A lone tryptophan sits in a loop between two helices of the target, a transcriptional regulator from Alphaproteobacteria. The binder is an antibody Fv.

Target sequence: MLSGIQIKMARSALDWSLKDLADACGLSEKTIRRLESERMIQSTTVKTLTLVKSTLEAAGIEFLGTPDDRPGIRIGRPSSKCE

Starting Fv: VH: EVQLVQSGPELKKPGASVKVSCKASGYTFTSYAMNWVRQAPGQGLEWMGWINTVAGKATYADDFKGRFVFSLDTSVSTAYLQISSLKAEDTAVYYCERAFSGENWGQGTLVTVSS VL: DIQVTQSPSSLSASVGDRVTITCITSTDSSIRLNWYQQKPGKVPKLLISGGNSLQPGVPSRFSGSGSGTDFTLTISSLQPEDVATYYCLQSRGLRYTFGQGTKVEIK

Structure prediction before any mutation:
Amino acid sequence: MLSGIQIKMARSALDWSLKDLADACGLSEKTIRRLESERMIQSTTVKTLTLVKSTLEAAGIEFLGTPDDRPGIRIGRPSSKCE
Amino acid sequence: EVQLVQSGPELKKPGASVKVSCKASGYTFTSYAMNWVRQAPGQGLEWMGWINTVAGKATYADDFKGRFVFSLDTSVSTAYLQISSLKAEDTAVYYCERAFSGENWGQGTLVTVSS
Amino acid sequence: DIQVTQSPSSLSASVGDRVTITCITSTDSSIRLNWYQQKPGKVPKLLISGGNSLQPGVPSRFSGSGSGTDFTLTISSLQPEDVATYYCLQSRGLRYTFGQGTKVEIK
Repeated sequence: MLSGIQIKMARSALDWSLKDLADACGLSEKTIRRLESERMIQSTTVKTLTLVKSTLEAAGIEFLGTPDDRPGIRIGRPSSKCE
Repeated sequence: EVQLVQSGPELKKPGASVKVSCKASGYTFTSYAMNWVRQAPGQGLEWMGWINTVAGKATYADDFKGRFVFSLDTSVSTAYLQISSLKAEDTAVYYCERAFSGENWGQGTLVTVSS
Repeated sequence: DIQVTQSPSSLSASVGDRVTITCITSTDSSIRLNWYQQKPGKVPKLLISGGNSLQPGVPSRFSGSGSGTDFTLTISSLQPEDVATYYCLQSRGLRYTFGQGTKVEIK
């Protein structure tokens, strides 16, 4: 679903340290470091990945692509629009 | 449509506690963190912190570590701010704001603390 | 701690005047600087995100510029409905800081 590099890109764009992201998620720095080292995050429970992803999205990150297809981010989520 | 509806105004005496609610609708509650912002009468906006709506983990600004507690009830899509041991300087409007976009604010809750 | 210095604290201008408000941050805040408008008794309204991205429905006379640590909100031609207090917000890292606000009035 996500790659570790996408997580690292996202927190770097927010200027968050490993500790900042860990604290925001309620996870350990070790857990975040492990996620960031994985090319394709498969060994993590859906709950842990969902928590990290939702935390970064709530902070303004949009994830693009997949680990196998142009993995990236966009900074700033679109404004609310009807439809 | 995204809406954040806060509980009504509160009049309290020093030393009491208050719990402000912020009920969200029109979006998936757990997809966005919730910010809390204070504005004392005639003063500027002051960020108090935010709560992760998935983990329930709060992050507080330095001046709000202590008597201020953020919490959630995800079953009713509601965030809470509790202030204990109220002081006169806690008199303010308290806003919830859905994190990131900056577009979605609650209407504010006036808390007045007077003897 | 990231400091934010907003200036001026108040200003008075005539309708049609160009108005500028500045925020200076103690650290690079380029992608994390927002501008808000707050009218008396109302909730803050987001005008500009990311330093320069104008929000939908905001009149084009509002613009944001700057990068790094120096940011400017400009109203190219002040209108009566622009009477408000304006705030910048930096949100770099986990620490968010509002500027102290700029009260804009019509002469």

All structures and binding outcomes here are computed, not measured. Numbering runs sequentially along each chain. Binder residues are marked heavy or light, and all others belong to the target.

## Variant 1: light L94E

With light L94E installed, the Fv is predicted to be a roughly equivalent binder. Neither version of this CDR-L3 position yields a reliable pose, so the starting design remains the parent sequence.

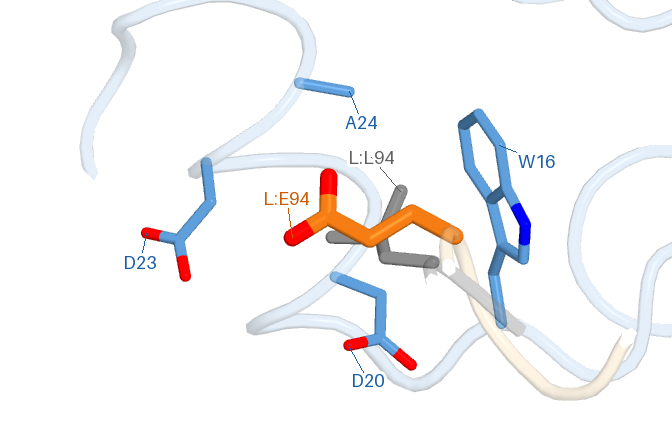
Light L94E, old side chain gray and new orange, with target W16, D20, D23 and A24 in blue. The close-ups each come from a single predicted structure, whose polar contacts are dashed; a bond that most other predictions lack is treated as absent in the text.

## Variant 2: heavy F100D, light L94Y

With heavy F100D and light L94Y in place, modelled engagement is worse than with the parent sequence. CDR-H3 trades a ring for an acid and CDR-L3 gains a ring, but no dependable pose explains the result.

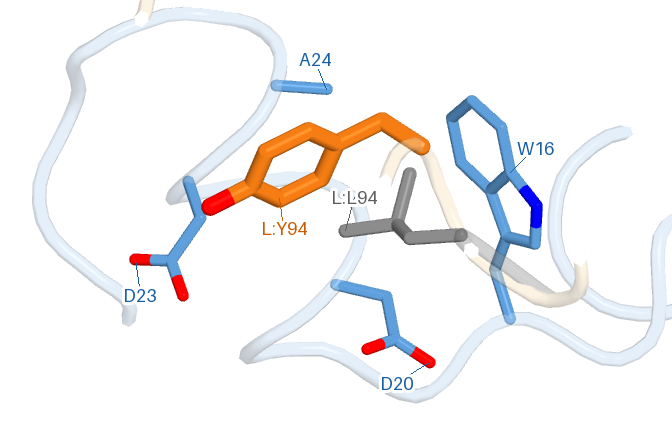
Light L94Y with target W16, D20, D23 and A24.

## Variant 3: heavy F100K, light P56T

Consider heavy F100K with light P56T, in CDR-L2. The pair hurts predicted binding. Both variants lacking heavy F100 fare worse, hinting that its ring matters, though neither isolates it or docks convincingly.

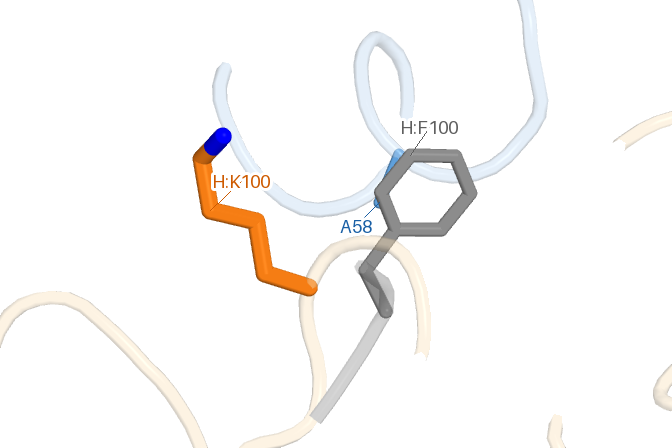
Heavy F100K near target A58, with the old binder laid onto the new pose.

## Variant 4: heavy G26R, heavy K57Y

With heavy G26R and K57Y installed, the binder is expected to be superior. A credible pose appears, with heavy Y57 in CDR-H2 resting against target G26, where exposed backbone may suit a flat ring. Heavy R26 in CDR-H1 makes no consistent contact, though it could contribute indirectly. Both replacements enter the parent sequence.

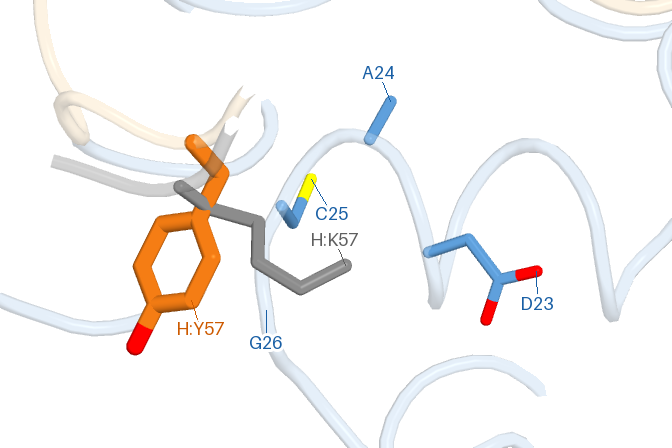
Heavy K57Y with target D23, A24, C25 and G26.

## Variant 5: heavy N52S, light L94I

With heavy N52S and light L94I in place, the target is engaged less well in the model. In the parent sequence, heavy N52 hydrogen-bonds to target T55 and the A24 backbone, while light L94 lies against W16, D20 and A24. The variant has no reliable pose, and neither replacement can be blamed alone.

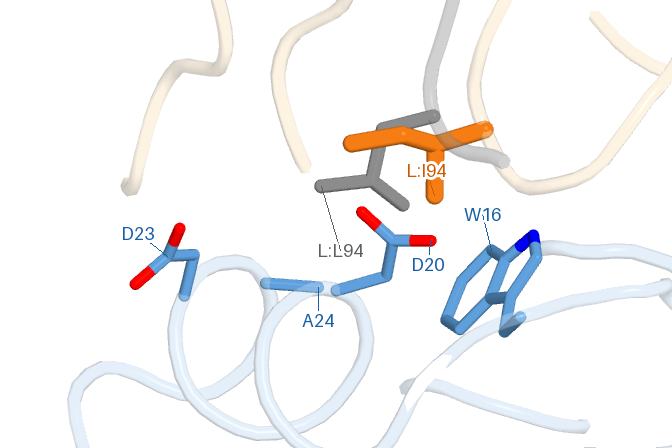
Light L94I with target W16, D20, D23 and A24.

## Variant 6: heavy S101T

Next is heavy S101T. It leaves predicted binding about the same. Neither residue at this CDR-H3 position holds a lasting contact, so the extra methyl probably matters little. Heavy Y57 picks up C25, but the parent sequence stays.

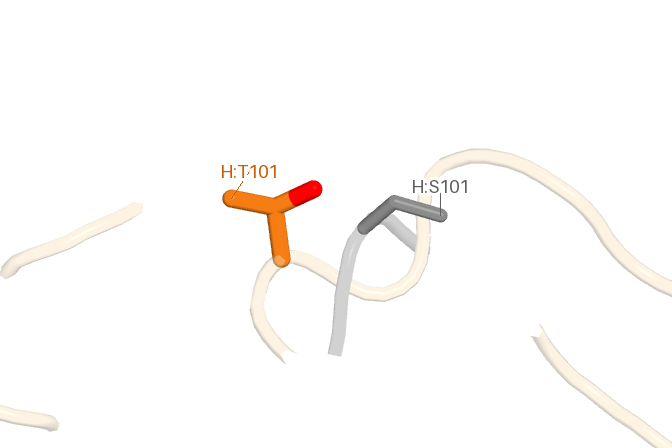
Heavy S101T, with no target residue close enough to draw.

## Variant 7: heavy E103L

With heavy E103L installed, the binder is predicted to be far inferior. The CDR-H3 glutamate hydrogen-bonds to target S80, which a leucine side chain cannot do. The pose becomes uncertain, perhaps through loss of that bond or a change in loop shape.

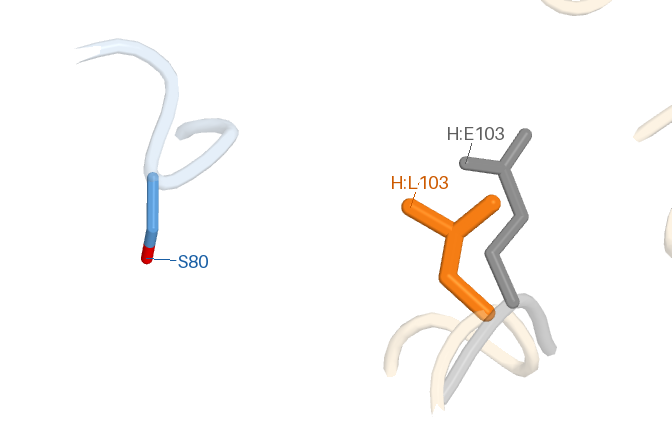
Heavy E103L with target S80.

## Variant 8: heavy N104G, light G93Y

With heavy N104G and light G93Y in place, computed engagement is far worse, and no clear pose remains. Heavy N104 only grazes S80 in the parent sequence, whereas the light G93 backbone hydrogen-bonds to W16 and the D15 backbone. Tyrosine may crowd this close approach, though the new glycine could also loosen CDR-H3.

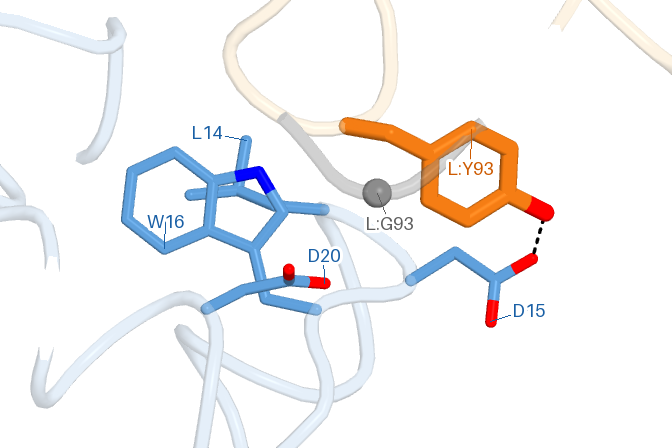
Light G93Y with target L14, D15, W16 and D20.

## Variant 9: heavy S31V, heavy A33L

Take heavy S31V with heavy A33L. They badly hurt predicted binding. Both original CDR-H1 residues brush A58, and heavy S31 also skims E57 and R77. Larger hydrophobic side chains may not fit here, but the variant gives no trustworthy pose to check.

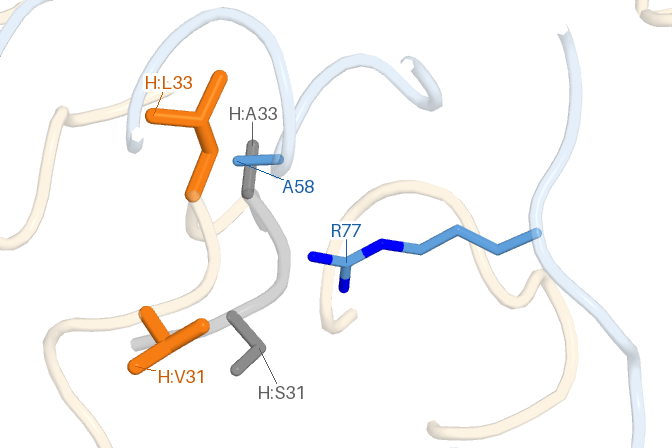
Heavy S31V and A33L with target A58 and R77.

## Variant 10: heavy S31I, light S29H

With heavy S31I and light S29H installed, a much poorer binder is expected. Docking again becomes uncertain. Light S29 has no stable contact to lose, so suspicion falls, without proof, on another branched hydrophobe replacing heavy S31 beside charged E57 and R77.

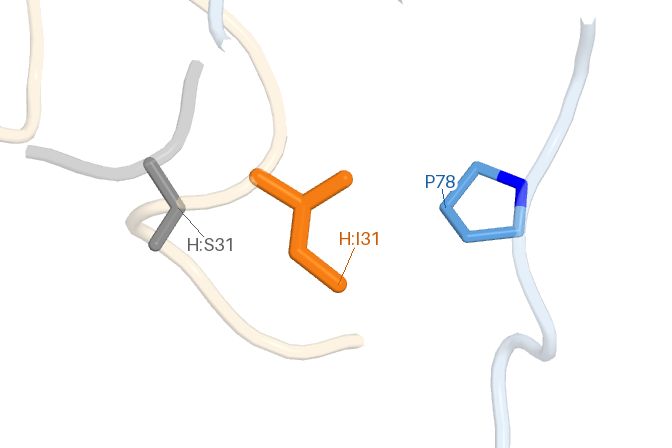
Heavy S31I with target P78.

## Variant 11: light I31L, light G93F

With light I31L and G93F in place, modelled engagement falls far below that of the parent sequence, leaving no dependable pose. Light I31 in CDR-L1 has only marginal contact with A13 to lose. Both aromatic replacements of light G93 accompany large losses, suggesting that its backbone bonds to D15 and W16 favor glycine, although neither is tested alone.

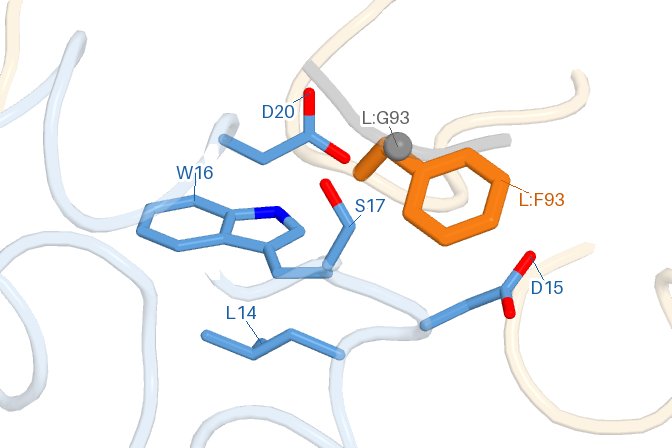
Light G93F laid onto the earlier design's pose, with target L14, D15, W16, S17 and D20.

## Variant 12: light L94K

Now for light L94K. It helps predicted binding. Leucine touches W16, D20 and A24, whereas lysine concentrates on D20, whose negative charge plausibly suits it. Elsewhere, heavy Y57 gains contact with C25, and heavy F100 with A58. The replacement is carried forward.

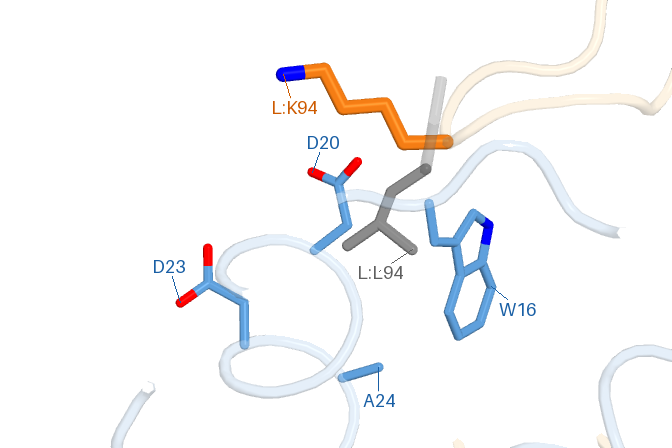
Light L94K with target W16, D20, D23 and A24.

## Variant 13: heavy A33N, heavy A55T

With heavy A33N and A55T installed, the binder is predicted to be superior. Heavy N33 keeps alanine's contact with A58 and adds a hydrogen bond between their backbones. Heavy A55 only skims A24, C25 and L51, while threonine bonds to the A24 backbone and nestles against the other two, a role that may suit its hydroxyl and methyl. Heavy Y57 shifts from target C25 and G26 to D23 and A24, and heavy F100 releases A58. Both replacements are kept, their separate contributions unknown.

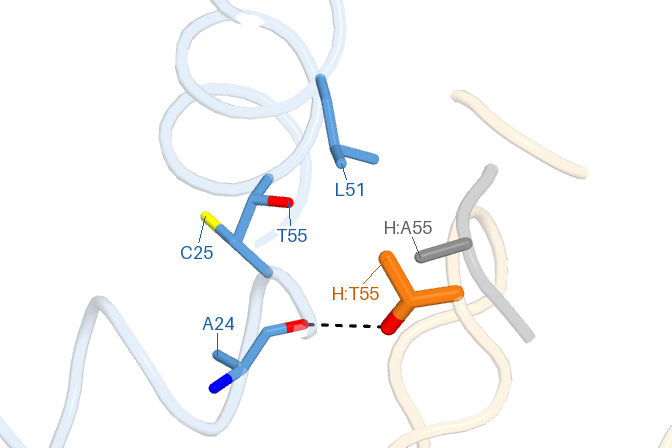
Heavy A55T with target A24, C25, L51 and T55.

## Variant 14: heavy N33H, light R32W

With heavy N33H and light R32W in place, predicted engagement is far worse. Heavy H33 keeps A58 and adds target T55 and A59, light W32 lies against A13, L14 and I75, and heavy F100 reaches G76. However, hydrogen bonds to the target backbone disappear, from light R32 to A59 and from light R92 to S12 and A13. The new contacts apparently cannot compensate.

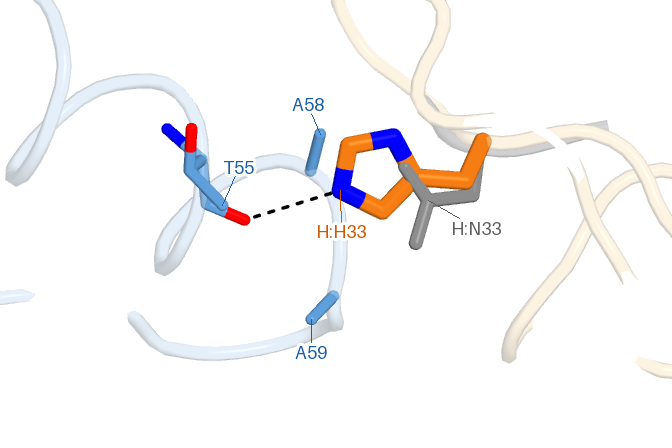
Heavy N33H with target T55, A58 and A59.

## Variant 15: heavy N52S, light I31A

Consider heavy N52S with light I31A. Together they help computed binding and join the parent sequence. Heavy S52 gives up both of asparagine's hydrogen bonds and merely brushes A24. Light A31 loses A13 but keeps I75, which light R32 now also reaches. These contacts do not readily explain the gain. Heavy N52S also appears in the poorer variant 5, so its companion replacement or the background likely matters.

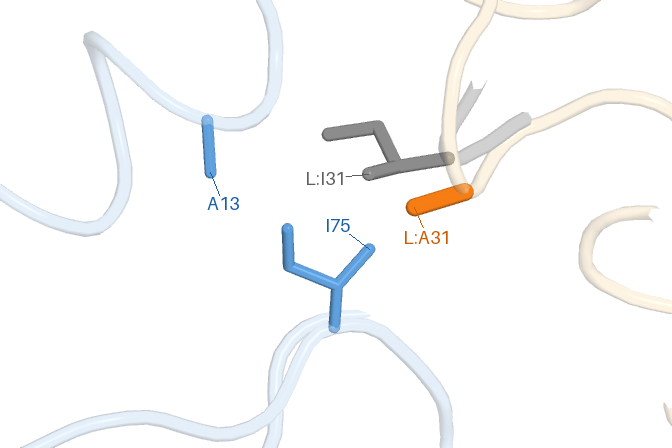
Light I31A with target A13 and I75.

## Variant 16: heavy N33T, heavy S52T

With heavy N33T and S52T installed, a roughly equivalent binder is expected. Heavy T33 exchanges packing against A58 for a second hydrogen bond to its backbone. Heavy T52 grazes target T55 and A58 as well as A24, and heavy V54 gains target T55. These changes seem to balance, and the parent sequence stays.

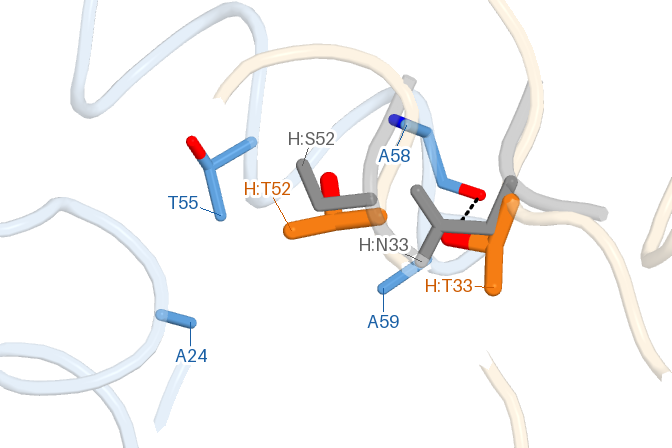
Heavy N33T and S52T with target A24, T55, A58 and A59.

## The resulting design

Variant 15 is the best overall, predicted to bind far better than the start and with a confidently modelled interface. It carries heavy G26R, A33N, N52S, A55T and K57Y, plus light I31A and L94K.

Final Fv: VH: EVQLVQSGPELKKPGASVKVSCKASRYTFTSYNMNWVRQAPGQGLEWMGWISTVTGYATYADDFKGRFVFSLDTSVSTAYLQISSLKAEDTAVYYCERAFSGENWGQGTLVTVSS VL: DIQVTQSPSSLSASVGDRVTITCITSTDSSARLNWYQQKPGKVPKLLISGGNSLQPGVPSRFSGSGSGTDFTLTISSLQPEDVATYYCLQSRGKRYTFGQGTKVEIK

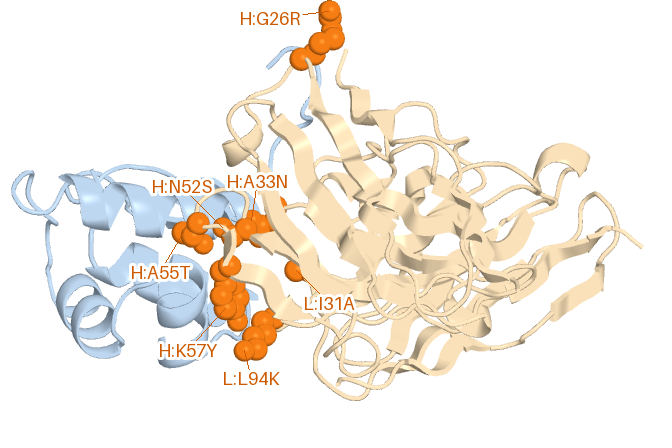
The whole final complex, target pale blue and binder pale orange, with side chains that differ from the start as orange spheres.

## What this target wants

Around target W16, the predictions favor backbone hydrogen bonds flanked by positive charge. Light G93 bonds to L14 and W16 in the final model, light R92 bonds to the S12 and A13 backbones, and light K94 forms a salt bridge with D20. Heavy W50 lays its ring against W16.

Near A24, they favor a small hydroxyl-bearing residue, heavy T55, together with aromatic heavy Y57. Target A58 to G60 is held by heavy N33, the ring of heavy F100 and light R32, with modest polar residues preferred at heavy 33. Heavy S31 and Y32 meet R77, while heavy R98, S101 and N104 hydrogen-bond to S80.

The predictions argue against leucine at heavy 103. On the weaker evidence of paired replacements, they also disfavor aromatics at light 93, branched hydrophobes at heavy 31, charges at heavy 100, and trading light R32 for tryptophan.